Biochemist: What stands out at this site on the bacteriocin immunity protein from Companilactobacillus?

Structural biologist: A tyrosine, the lone aromatic on a helical surface dotted with lysines. The structures and outcomes here all come from computation, not laboratory measurement.

Biochemist: The target sequence is: MNEVISSVNTLLGEFNSTFSDSAIEMEIKKKISKAYISINKLESTKEKYNEIPHALIPLDDFLMQAAVSKKYHFSPEQDRIIKEYKHAYSKSHSGSLGAVLNAAALFHP

The starting antibody Fv is: VH: QVQLVQSGAEVKKPGSSVKVSCKASGGTFRLSTISWVRQAPGQGLEWMGGIRIINGTTNYAQKFQGRVTITADESTSTAYMELSSLRSEDTAVYYCAREFILRNAFDFWGQGTLVTVSS VL: DIVMTQSPDSLAVSLGERATINCKSSQSLFSDLNEQDLLAWYQQKPGQPPKLLIYWASFRDSGVPDRFSGSGSGTDFTLTISSLQAEDVAVYYCQQNVQLPSTFGQGTKVEIK

Predicted starting complex, target first:
């Protein structure tokens, strides 16, 4: 559980660092910040671990919309990071939420 | 798991320079801002400046502008602070502190480096 | 520069009693990007570096006992120790990190009465 939480936090920080200051990039950074604090404001390792899927949904929904509408073109680095945090989560979690995150990865080149 | 280890205490003469190192281990050095904060004997904390590791951007408090230089070497995960034209008022403990890019707070601190400036 | 003013400068509290430290900033500490007040609290024991207690005004750092709590917004902030323990004797600092240069309060020394 701690390894997954640490991996997700590192990937969110890495992801944040790839964006500049355009309007859509600022929106993405806000979603990253919200996901980070939703997980890390919780006190126990178990609570943080269980929050990861709920914290990532608003971010992933926004990213999917931006890609499908072509409002933003993700770099290969950004695509890699998205795949990695979804892999870190889906390996540790089972069920419909993990399947949703994995399905979103199929829409990136 | 994140640990910051600083170089050892130094005794310096007025007018000289000092360079303090801060080696980071554990965590994500690249995703950090490393700041330098000093504390004179019996006094509070004073931010001197910092460096954002990912792009090398430095910022300095106006009080130290022109005398302080902050650098980093990502290959060794080490940040450096050099303070020039030392005076007795620069006698202090110098801390490095890490800020994770998503947190905006100094979550890990080095052990401190005492710099004594005396003739 | 944002001036950070703590009160009191020192306080003596009996073991098990509540300690309250106030911090006031000269400007709002609210960050539009983070949608939080970027105010941190640190504990410094003699001969030791500062240790982060609270970030974003109210969120405890990992491993910080729940007797420590932060509250407030905008320009007025409070650190509360609900039941003072012997190991809580220290100097406490508030810090803003919304604007460069980052600035600290002058510190509050907490002692056992």
């Amino acid at each position: 559980m701690n390894e997954v939480i640490s991996s997700v936090n590192t990937l969110l920080g890495e992801f944040n660092s790839t964006f500049s200051d355009s309007a859509i990039e600022m929106e993405i950074k806000k979603k990253i910040s919200k996901a980070y604090i939703s997980i890390n404001k919780l006190e126990s390792t178990k609570e943080k671990y269980n929050e990861i899927p709920h914290a990532l949904i608003p971010l992933d929904d926004f990213l999917m919309q931006a890609a499908v509408s072509k409002k933003y073109h993700f770099s290969p680095e950004q695509d890699r990071i998205i795949k990695e945090y979804k892999h870190a989560y889906s390996k540790s979690h089972s069920g419909s939420l993990g399947a949703v995150l994995n399905a979103a990865a199929l829409f990136h080149p | 798991q994140v640990q910051l280890v600083q170089s050892g205490a130094e005794v310096k003469k007025p007018g000289s320079s000092v360079k303090v190192s801060c080696k980071a281990s554990g965590g994500t050095f690249r995703l950090s801002t490393i700041s330098w904060v000093r504390q004179a004997p019996g006094q509070g904390l004073e931010w001197m400046g910092g460096i954002r590791i990912i792009n090398g951007t430095t910022n300095y408090a106006q009080k130290f502008q022109g005398r302080v230089t902050i650098t980093a070497d990502e290959s060794t995960s080490t940040a450096y602070m050099e303070l020039s034209s030392l005076r007795s008022e620069d006698t202090a403990v110098y801390y490095c502190a890490r800020e994770f890019i998503l947190r905006n707070a100094f979550d890990f601190w080095g052990q401190g480096t005492l710099v004594t400036v005396s003739s | 520069d944002i001036v950070m003013t703590q009160s009191p400068d020192s306080l003596a509290v009996s073991l098990g009693e509540r300690a309250t430290i106030n911090c006031k900033s000269s400007q709002s500490l609210f960050s539009d990007l983070n949608e939080q007040d970027l105010l941190a609290w640190y504990q410094q024991k003699p001969g030791q570096p500062p240790k982060l207690l609270i970030y974003w005004a109210s969120f405890r750092d990992s491993g910080v006992p729940d007797r420590f709590s932060g509250s407030g917004s905008g320009t007025d902030f409070t650190l509360t120790i609900s039941s003072l323990q012997a190991e809580d004797v220290a100097v406490y600092y508030c810090q803003q990190n919304v604007q460069l240069p980052s600035t600290f309060g002058q510190g509050t020394k907490v002692e056992i009465k």

How do they meet?

Structural biologist: Numbering runs sequentially along each chain, with H: and L: marking the antibody's heavy and light chains and no prefix for the target. Heavy-chain loops cover Gly13 and that tyrosine, Tyr36, while the light chain reaches from Lys29 to Glu43.

Biochemist: Suppose we introduce H:L31E. What happens to binding?

Structural biologist: Predicted binding decreases. In CDR-H1, H:Leu31 rests against Thr10, Gly13 and Glu14, and glutamate loses Thr10. Placing an acid beside Glu14 is probably unfavorable, despite new contacts from H:Ile101 to Asn16 and H:Arg103 to Tyr36. The start remains the running best.

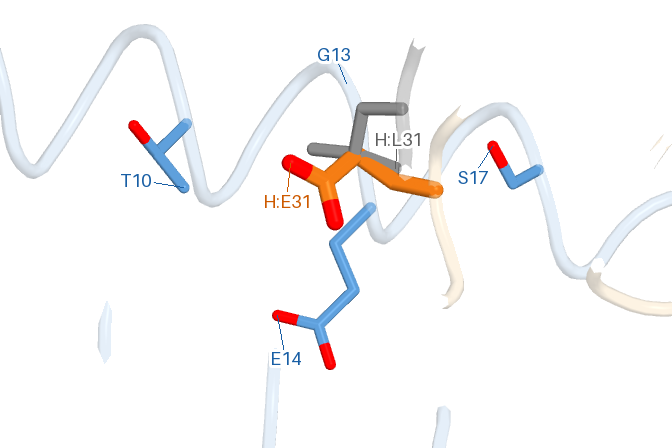
H:L31E near Thr10, Gly13, Glu14 and Ser17, with the old side chain gray, the new one orange and target residues blue. Each close-up shows one of several predicted models, with close polar atoms joined by dashes; the text goes by what most predictions agree on, which may be fewer bonds.

Biochemist: True or false: L:L33E changes binding very little.

Structural biologist: True, as modelled, so it isn't kept. L:Leu33 in CDR-L1 lies against Lys29 and Lys30, whereas glutamate only grazes Met26. The hydrogen bond from L:Asn34 to Ser33 and H:Leu31's Thr10 contact also go, but new CDR-H1 hydrogen bonds to Glu14 and Ser17 may compensate.

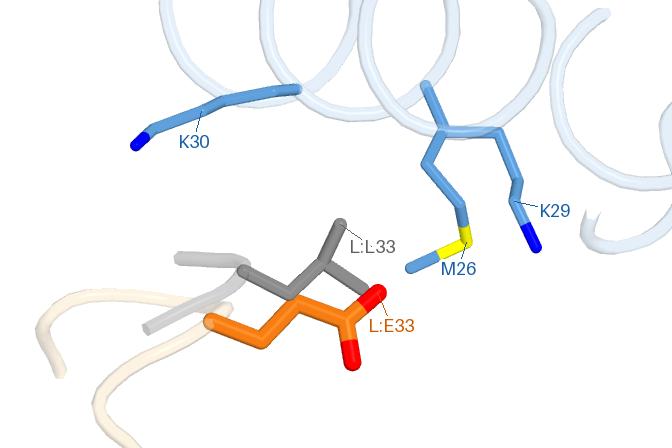
L:L33E with Met26, Lys29 and Lys30.

Biochemist: Should I expect H:N104R to boost binding?

Structural biologist: Yes, a boost is predicted, and this mutant becomes the running best. Neither asparagine nor arginine at this CDR-H3 position touches the target consistently, so contacts don't explain the gain.

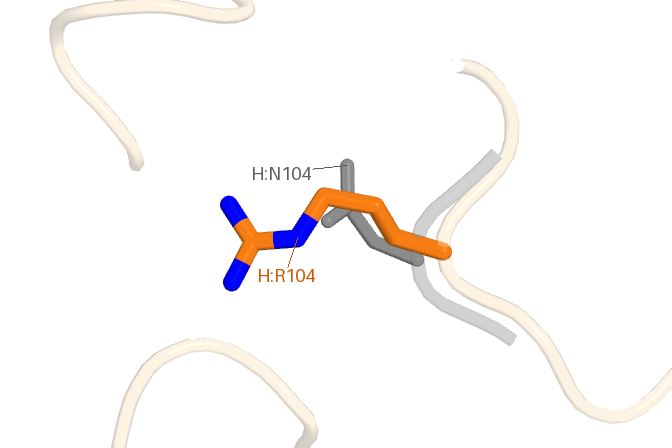
H:N104R, with no target residue near enough to draw.

Biochemist: What happens if we add H:F100R?

Structural biologist: Predicted binding falls sharply, so we drop it. H:Phe100 in CDR-H3 lies against Gly13 and Tyr36; with arginine, no reliable bound arrangement emerges. A long, charged side chain may be hard to accommodate against that uncharged patch.

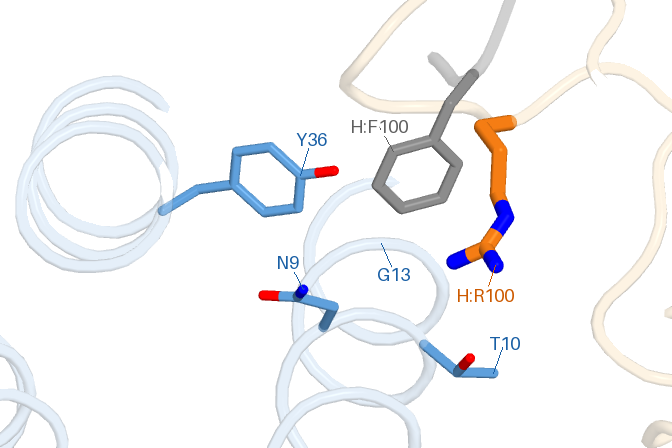
H:F100R with Asn9, Thr10, Gly13 and Tyr36.

Biochemist: True or false: compared with the running best, H:R103L makes little difference.

Structural biologist: False; predicted binding improves, and the substitution joins H:N104R in the running best. H:Arg103 in CDR-H3 leans on Tyr36, which leucine only brushes. Added contact therefore isn't the explanation, though shedding a charge beside the ring might help.

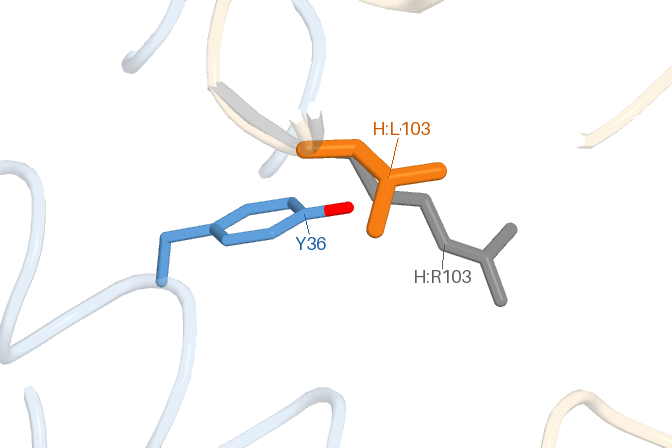
H:R103L beside Tyr36.

Biochemist: Should I expect a boost from L:F59W?

Structural biologist: No, expect a decline, so phenylalanine stays. In CDR-L2, L:Phe59 contacts Ile37 and Lys41, but tryptophan keeps only Lys41. Framework residue L:Tyr55 also loses Ile37, although L:Gln36 gains it. The larger ring seems to disturb the nonpolar packing around that isoleucine.

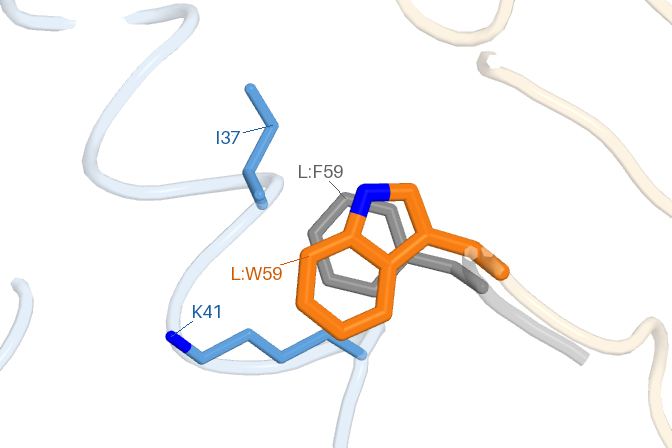
L:F59W with Ile37 and Lys41.

Biochemist: What does H:F100R do now that H:Leu103 is present?

Structural biologist: Computed binding again drops steeply, and it is set aside. Phenylalanine here touches Asn9, Gly13 and Tyr36, while the arginine mutant has no dependable placement. Removing the nearby positive charge hasn't made arginine acceptable.

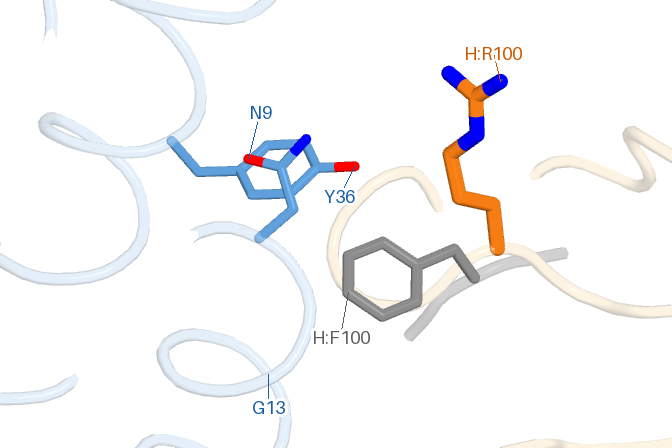
H:F100R with Asn9, Gly13 and Tyr36.

Biochemist: True or false: H:N55S leaves binding much as it is.

Structural biologist: True, by prediction, and the running best stands. Neither small polar residue at this CDR-H2 position makes lasting contact with the target, so there is little to gain or lose.

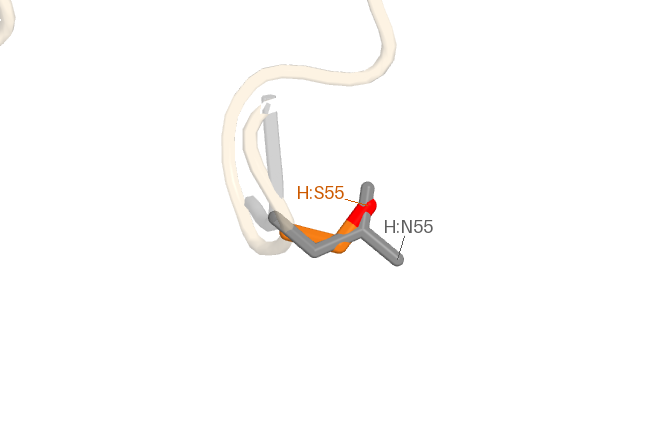
H:N55S, with no target residue within drawing range.

Biochemist: Is L:L33Y likely to strengthen binding?

Structural biologist: No, a decline is predicted, so leucine remains. Tyrosine trades leucine's Lys30 contact for Met26 and retains Lys29. Glutamate lost both lysines without clear cost, so the ring's bulk is a likelier culprit than the missing contact.

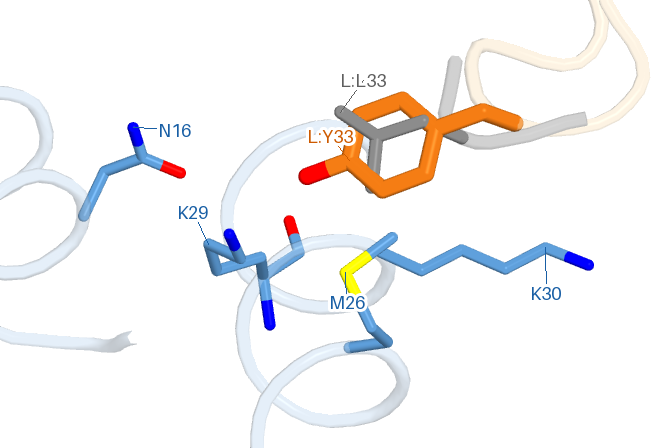
L:L33Y with Asn16, Met26, Lys29 and Lys30.

Biochemist: Say we introduce L:D32E. What happens?

Structural biologist: Predicted binding stays put, as does the running best. This CDR-L1 aspartate just skims Lys30, and so does glutamate. The longer reach yields no salt bridge.

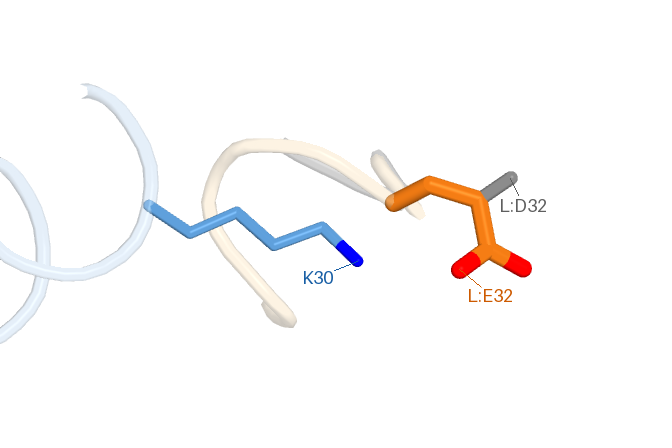
L:D32E beside Lys30.

Biochemist: True or false: L:N34R has little effect on binding.

Structural biologist: False; modelled binding deteriorates greatly, and we keep asparagine. L:Asn34 in CDR-L1 hydrogen-bonds to Ser33, which arginine hardly reaches. That bond also vanished with L:L33E at no net cost, so arginine's length and charge near Lys30 and Lys34 probably contribute.

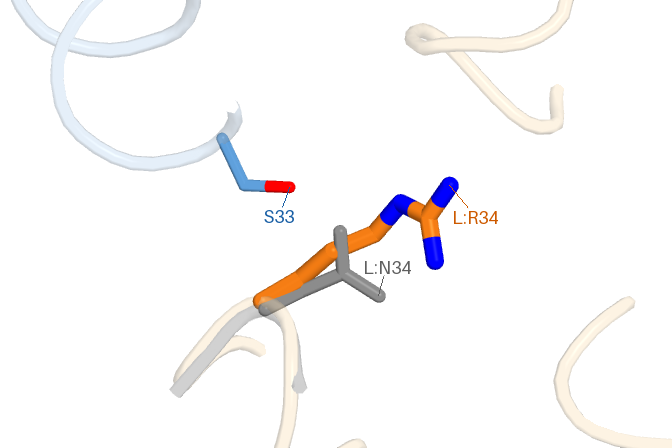
L:N34R beside Ser33.

Biochemist: Should I expect L:F59R to help?

Structural biologist: No, expect weaker binding, so it isn't adopted. Arginine keeps phenylalanine's Lys41 contact and hydrogen-bonds to that residue's backbone, while L:Trp56 gains Tyr36 and Asn40. But as with tryptophan, both this position and L:Tyr55 lose Ile37, and L:Gln36 moves against it. The new contacts apparently can't replace that aromatic packing.

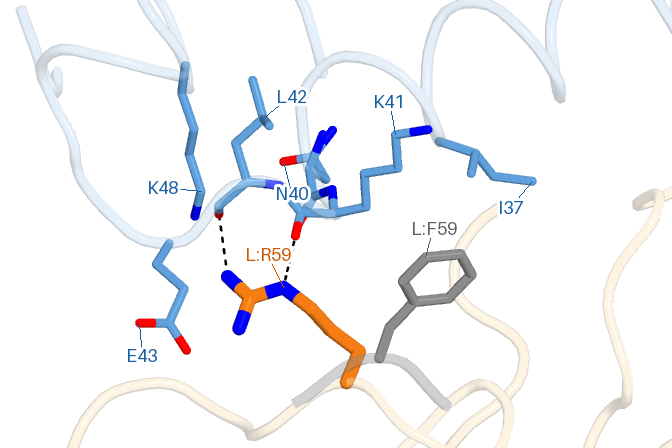
L:F59R with Ile37, Asn40, Lys41, Leu42, Glu43 and Lys48.

Biochemist: What happens to binding with L:R60G?

Structural biologist: It holds steady in the prediction, and the substitution isn't carried forward. Glycine removes the CDR-L2 salt bridge from L:Arg60 to Glu43, and L:Asp66 ends up near that like-charged glutamate. Glu43 sits in a loop, where water may compete well for the charges and make the bridge worth little.

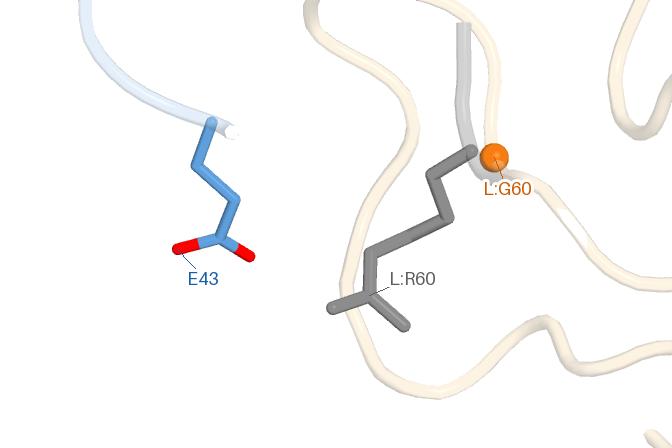
L:R60G beside Glu43.

Biochemist: True or false: H:F100N barely changes binding.

Structural biologist: True, as computed, so the running best holds. Asparagine gives up the ring's contacts with Asn9, Gly13 and Tyr36; H:Leu31 and H:Ile101 also leave Gly13, and H:Leu31 leaves Thr10. Possibly offsetting this, H:Thr28 hydrogen-bonds to Glu14, H:Leu31's backbone hydrogen-bonds to Ser17, and H:Arg30 pairs with Glu77. So arginine's trouble here seems to be its own size or charge, more than the missing ring.

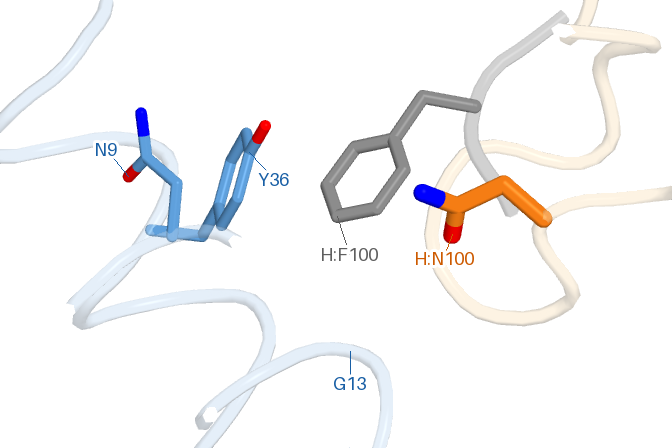
H:F100N with Asn9, Gly13 and Tyr36.

Biochemist: Should I expect L:F59Y to boost binding?

Structural biologist: No, expect no real change, and phenylalanine is retained. Tyrosine preserves the contacts with Ile37 and Lys41, consistent with a ring of this size suiting the spot.

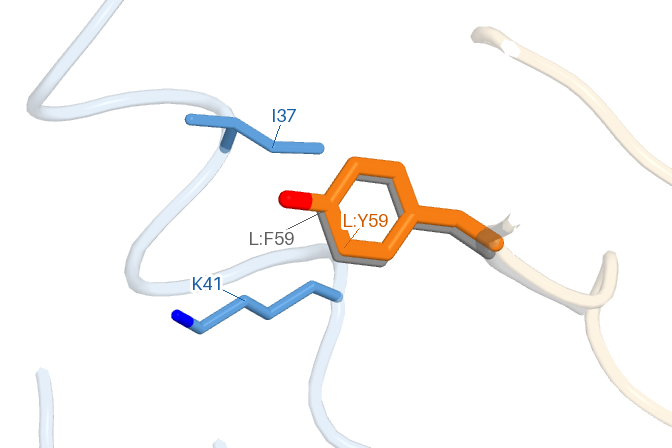
L:F59Y with Ile37 and Lys41.

Biochemist: Which design comes out best overall?

Structural biologist: H:R103L+H:N104R, which has a confidently modelled interface and is predicted to bind far better than the start. Its sequence is: VH: QVQLVQSGAEVKKPGSSVKVSCKASGGTFRLSTISWVRQAPGQGLEWMGGIRIINGTTNYAQKFQGRVTITADESTSTAYMELSSLRSEDTAVYYCAREFILLRAFDFWGQGTLVTVSS VL: DIVMTQSPDSLAVSLGERATINCKSSQSLFSDLNEQDLLAWYQQKPGQPPKLLIYWASFRDSGVPDRFSGSGSGTDFTLTISSLQAEDVAVYYCQQNVQLPSTFGQGTKVEIK

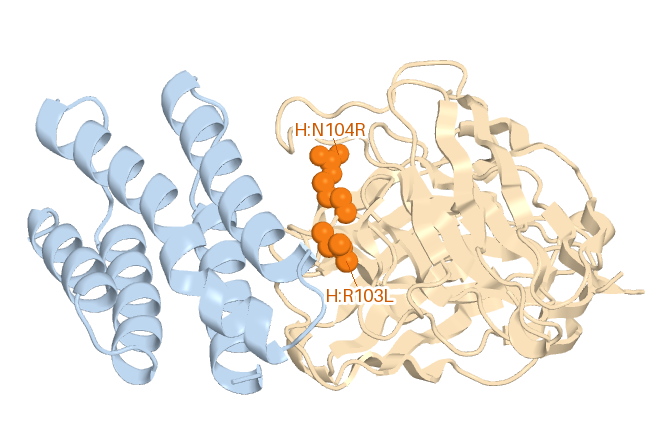
The whole final complex, with the target pale blue, the binder pale orange and side chains that differ from the start as orange spheres.

Biochemist: So what does this target want from a binder?

Structural biologist: The predictions favor nonpolar cover over its helices, with polar contacts alongside. H:Leu31, H:Phe100, H:Ile101 and H:Leu102 cover the patch around Gly13 and Tyr36, although asparagine is tolerated at H:100. L:Tyr55, L:Trp56 and L:Phe59 surround Ile37, with phenylalanine or tyrosine preferred at L:59. L:Asn34 offers Ser33 a compact hydrogen-bonding partner, and L:Glu35 pairs with Lys34. H:Ile101, H:Leu102, L:Glu35, L:Tyr55 and L:Trp56 are never varied, so their importance rests on contacts alone.

The predicted gains come from leucine at H:103 and arginine at H:104, both with little direct contact, while the salt bridge to Glu43 looks dispensable. The predictions argue against glutamate at H:31, tyrosine at L:33, tryptophan or arginine at L:59 and, most strongly, arginine at H:100 or L:34.